Shaping a nanobody against a plant Gnk2-homologous domain

The target is the Gnk2-homologous domain of Arabidopsis thaliana putative cysteine-rich repeat secretory protein 5: SQMLIDCTQFDNVTRTSSYLSNRDTVLSTLRNRSSIGSYSNATAGLSPNTIYGMFLCRGDLNRTSCSDCVNATTLEIYKSCFYRKSALVISNECIVRYSNVSF

The starting nanobody has 121 residues: EVQLVESGGGLVQAGGSLRLSCAASGFTVSDSTTDWYRQAPGKQRVVVASIDTRGNTNYSNSVKGRFTISRDNAKNTVYLQMNSLKPEDTAVYYCAALVVDEERFEPDYYWGQGTQVTVSS

The target site is mostly helical, including R15, R31, N71, L75, Y78, K79 and S80, with F10, F82 and Y83 in loops. Numbering is sequential along each chain, not by an antibody scheme. Every structure and binding outcome here is computed rather than measured. Each step edits the template, the best nanobody so far.

Q: The starting design has no reliable placement on the target, so its contacts are unknown. What do L98V and F105I in CDR3 do?

A: Computed binding goes up, and both edits enter the template. V98 rests on target F82, while I105 lies against target R31, N71, T74 and Y78. Smaller, branched side chains may fit these surfaces better, though neither edit is tested alone.

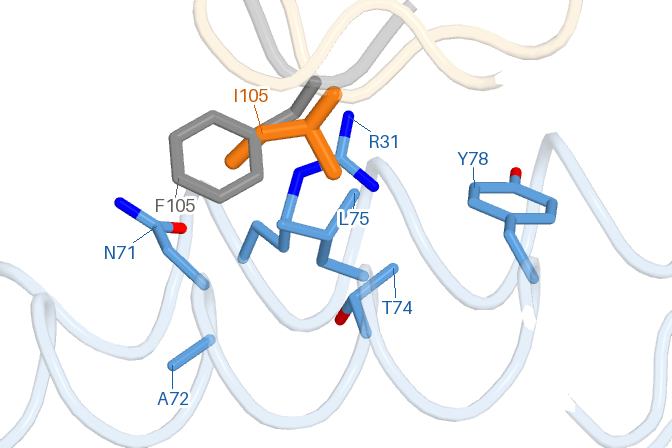
F105I, with the old side chain gray and the new one orange, beside target R31, N71, T74 and Y78 in blue. Throughout, dashed lines are the polar contacts of just the one model drawn; the text counts only contacts that most of the models share.

Q: Binder S50 grazes target R84, R54 meets target I5, V100 covers target L75, Y78 and K79, and I105 lies between target R31 and Y78. How do S50W and R54N in CDR2 fare with V100A and I105Y in CDR3?

A: They are predicted to weaken binding, so the template stays. No dependable arrangement emerges. Alanine may cover too little surface, or the new rings may crowd the interface.

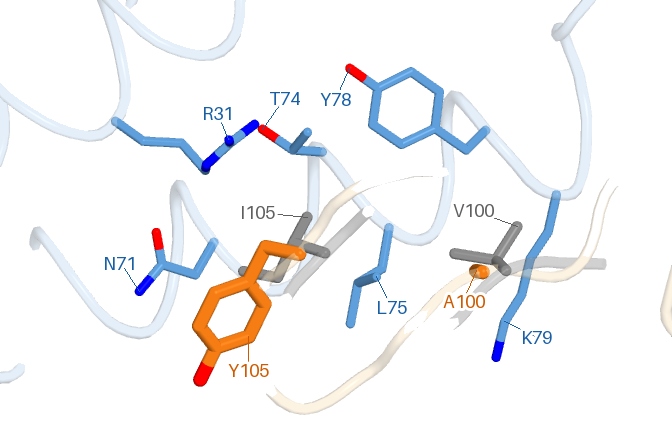
I105Y and V100A with target R31, L75, Y78 and K79.

Q: In CDR2, D52 touches target S80. In CDR3, V98 and Y109 touch target F82, and I105 holds the patch around target Y78. What follows from D52S, V98L, I105F and Y109P?

A: Computed binding goes down sharply, and the edits are dropped. Placement is uncertain again. Restoring both starting residues may be responsible, but proline could also distort CDR3.

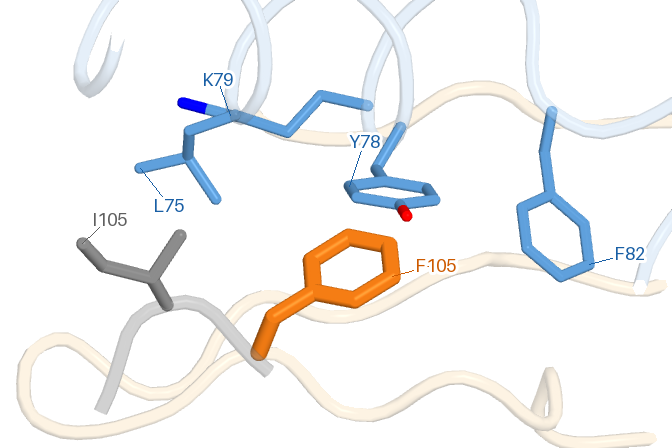
I105F, with the old binder laid onto the new pose, near target L75, Y78, K79 and F82.

Q: E102 in CDR3 touches target L75 and forms a salt bridge with target K79, while I105 contacts target R31, N71, T74 and Y78. What about E102I with I105Q?

A: The pair is predicted to be severely damaging and is not kept. There is no trustworthy complex to inspect, but losing a charge pair and making a nonpolar contact polar could both be costly.

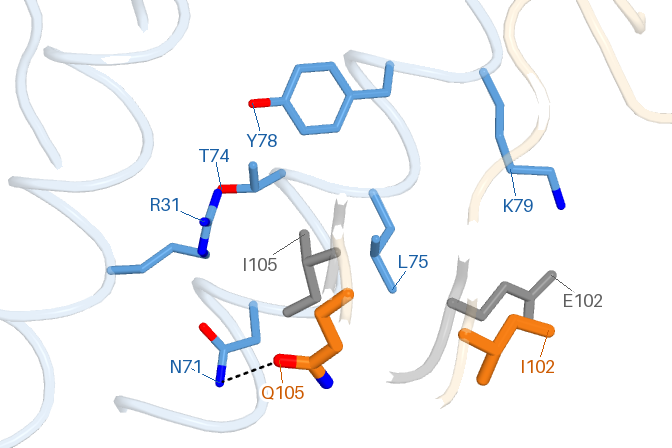
I105Q and E102I with target R31, L75, Y78 and K79.

Q: Neither S32 in CDR1 nor D108 in CDR3 touches the target consistently. What happens with S32A and D108N?

A: They are predicted to strengthen binding greatly, and both join the template. Neither new residue makes a lasting contact, yet the nanobody shifts: framework V47 meets target R15, and binder D52 forms a salt bridge with target R84. The effect seems indirect, perhaps through loop shape or the removal of a negative charge.

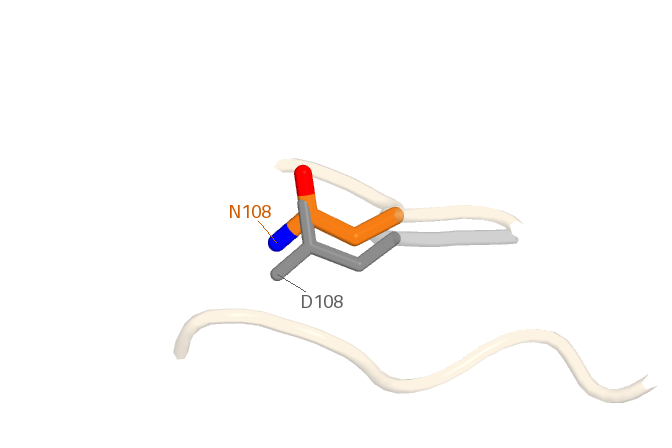
D108N, with no target residue close enough to be drawn.

Q: T33 in CDR1 touches target Y83, and Y109 touches target F82. In CDR2, T53 hydrogen-bonds to the backbone of target K79, and N58 brushes target N12. Where do T33F, T53Y, N58T and Y109E lead?

A: The set is predicted to destabilize the complex, and the template stands. F33 spans target K79, S80 and Y83, while Y53 and E109 hydrogen-bond to target E76 and Y83, respectively. These gains may not repay the losses, which include the backbone bond to target K79, the salt bridge to target R84 and binder V100's contact with target Y78.

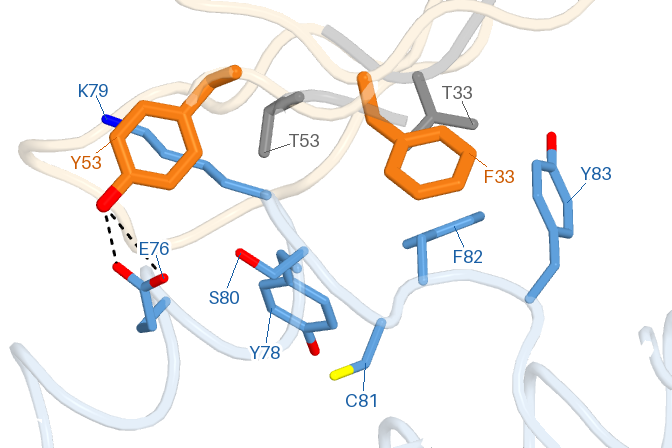
T33F and T53Y with target E76, K79, S80 and Y83.

Q: Binder T53 bonds to the backbone of target K79, and its neighbor R54 leans on target I5 and S80. What do T53S and R54V bring?

A: Computed binding goes down, so neither is retained. S53 still bonds to that backbone, but V54 only skims target S80, and binder D52 loses its salt bridge. Valine may be too short to replace arginine here.

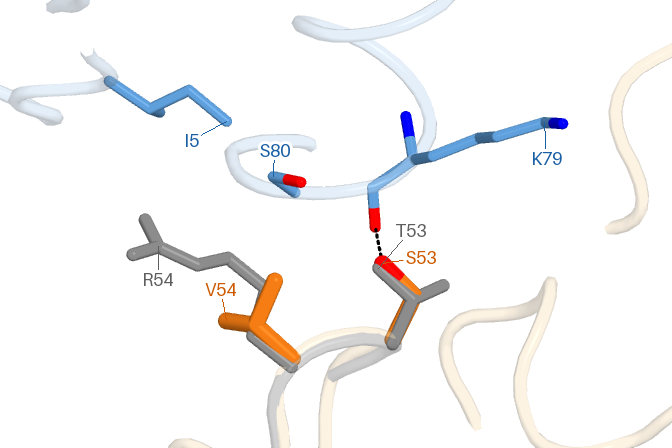
T53S and R54V with target I5, K79 and S80.

Q: N56 in CDR2 just reaches target R84, while I105 now contacts target R31, N71, T74, L75 and Y78. How does the design respond to N56K and I105G?

A: A large weakening of binding is predicted, and the template is unchanged. The nanobody finds no reliable position. Glycine removes a well-packed side chain and may loosen the loop, while lysine could repel target R84.

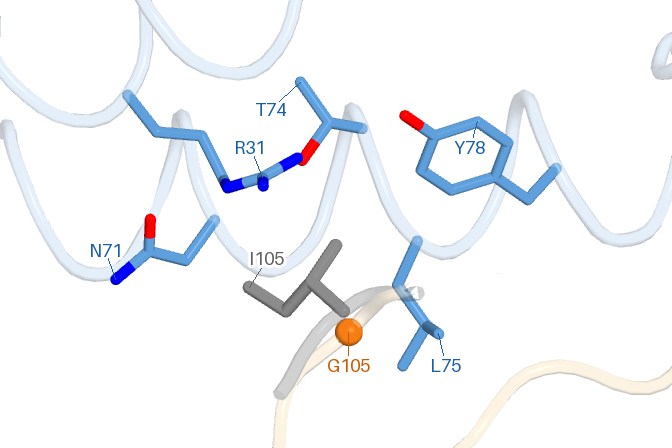
I105G with target R31, N71, T74, L75 and Y78.

Q: Binder V98 sits on target F82 and Y83, and T53 bonds to target K79. What is the effect of T53Y with V98Y?

A: This step is predicted to be damaging and is set aside. Y98 hydrogen-bonds to target R23 and the backbone of target Y78 and F82, but Y53 lacks threonine's backbone bond. The nanobody moves, and its D35 and V47 lose target R15. The larger rings probably force a less suitable fit.

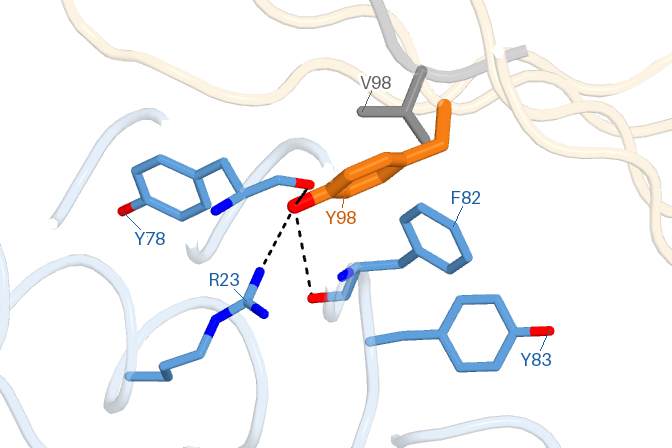
V98Y with target R23, Y78, F82 and Y83.

Q: D35 in CDR1 forms a salt bridge with target R15, N56 grazes target R84, R104 in CDR3 has no regular partner, and I105 fills its usual patch. What comes of D35E, N56W, R104E and I105Q?

A: Computed binding goes down steeply, and all four are discarded. In a shifted complex, E35 touches target F82, and W56 and E104 have no consistent contacts. Q105 makes a backbone hydrogen bond with target R31 but rests only against target N71. Reduced packing and lost salt bridges to target R15 and R84 are plausible causes.

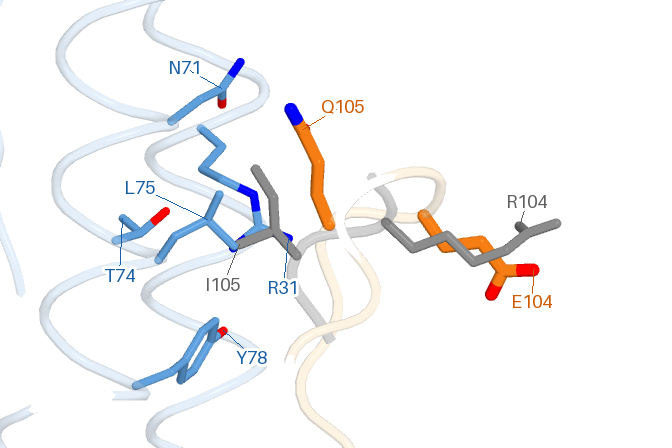
I105Q and R104E with target R31, N71, L75 and Y78.

Q: Binder R54 lies against target I5 and S80, and N58 lightly touches target N12. How do R54N and N58T turn out?

A: They are predicted to destabilize the complex greatly, so the template holds. N54 hydrogen-bonds to target S80, and T58 meets target Q9. The contacts do not explain so large a drop, although every step replacing R54 has fared worse.

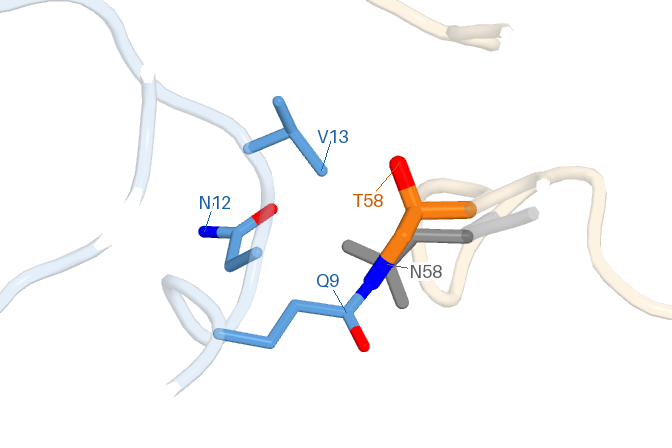
N58T with target Q9, N12 and V13.

Q: With binder N58 at the edge of target N12, and I105 spanning target R31, L75 and Y78, what do N58H and I105Q do?

A: The prediction is a strongly damaging one, and the edits are left out. No clear binding position remains. Glutamine at 105 recurs in heavy losses with different companions, which suggests that its polar amide suits this patch poorly.

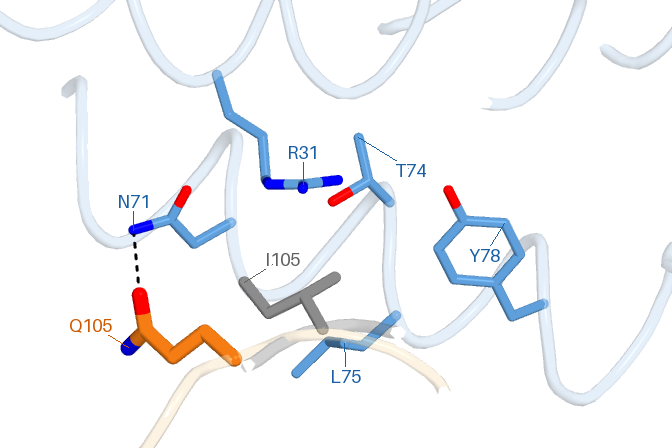
I105Q with target R31, N71, T74, L75 and Y78.

Q: Binder D52 has a salt bridge with target R84, and V100 touches target Y78. What results from D52N and V100I?

A: The pair is predicted to be advantageous and becomes part of the template. N52 trades the salt bridge for a hydrogen bond to the backbone of target S80. I100 reaches target L75, Y78 and F82, while binder I105 loses target T74. Isoleucine's extra carbon may fill the hydrophobic surface better, but either edit could account for the gain.

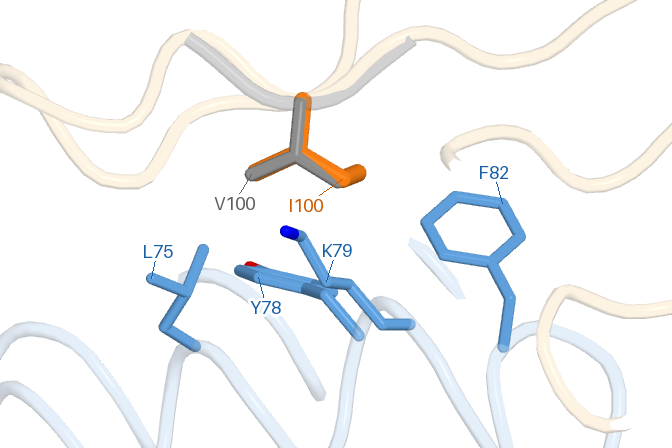
V100I with target L75, Y78, K79 and F82.

Q: Binder T53 bonds to target K79, N58 now brushes target V13, E103 in CDR3 has no lasting contact, and Y109 rests on target F82. What about T53V, N58S, E103V and Y109H?

A: Computed binding goes up slightly, and all four are kept. V53 lies against target K79 with a backbone-to-backbone hydrogen bond, which needs no hydroxyl. S58 meets target F10, H109 keeps target F82, and V103 has no steady partner. Binder R54 comes close to the like-charged target K79, which may limit the benefit.

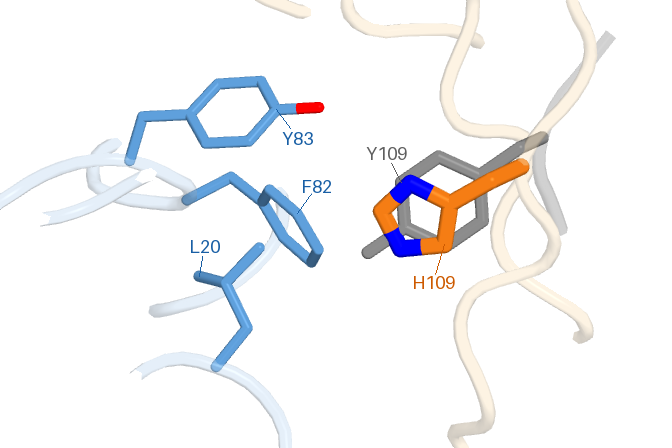
Y109H with target L20, F82 and Y83.

That step gives the best design overall, with a confidently modelled interface and far stronger predicted binding than the start: EVQLVESGGGLVQAGGSLRLSCAASGFTVSDATTDWYRQAPGKQRVVVASINVRGNTSYSNSVKGRFTISRDNAKNTVYLQMNSLKPEDTAVYYCAAVVIDEVRIEPNHYWGQGTQVTVSS

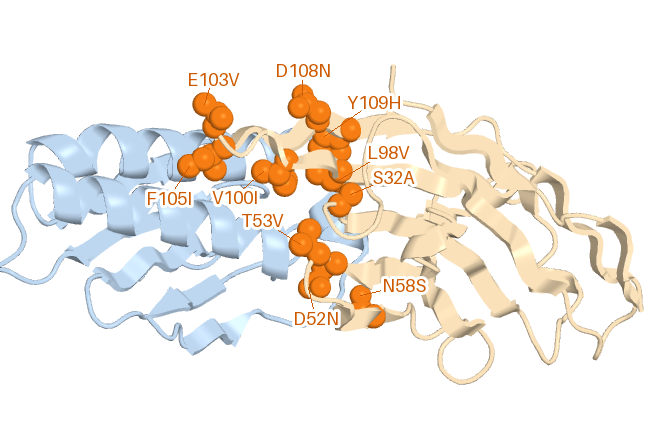
The whole final complex, with the target pale blue, the binder pale orange and side chains that differ from the start as orange spheres.

The predictions favor branched aliphatic side chains in CDR3, with V98, I100 and I105 together covering target L75, Y78, F82 and Y83, supported by binder P107 and H109. Around this core they favor charge pairs: binder D35 with target R15, binder E102 with target K79, and binder R54 with target E76. Compact residues at binder positions 52 and 53 accompany hydrogen bonds to the target backbone at S80 and K79. Binder A32 and N108 are favored as a pair despite lacking steady contacts.

The predictions disfavor designs with an aromatic residue, glutamine or glycine at binder position 105, leucine or tyrosine at 98, tyrosine at 53, or a shorter replacement for R54. Because the edits always come in groups, these preferences are inferences. New hydrogen bonds appear to be a poor trade when they cost the fit against the target's hydrophobic surface.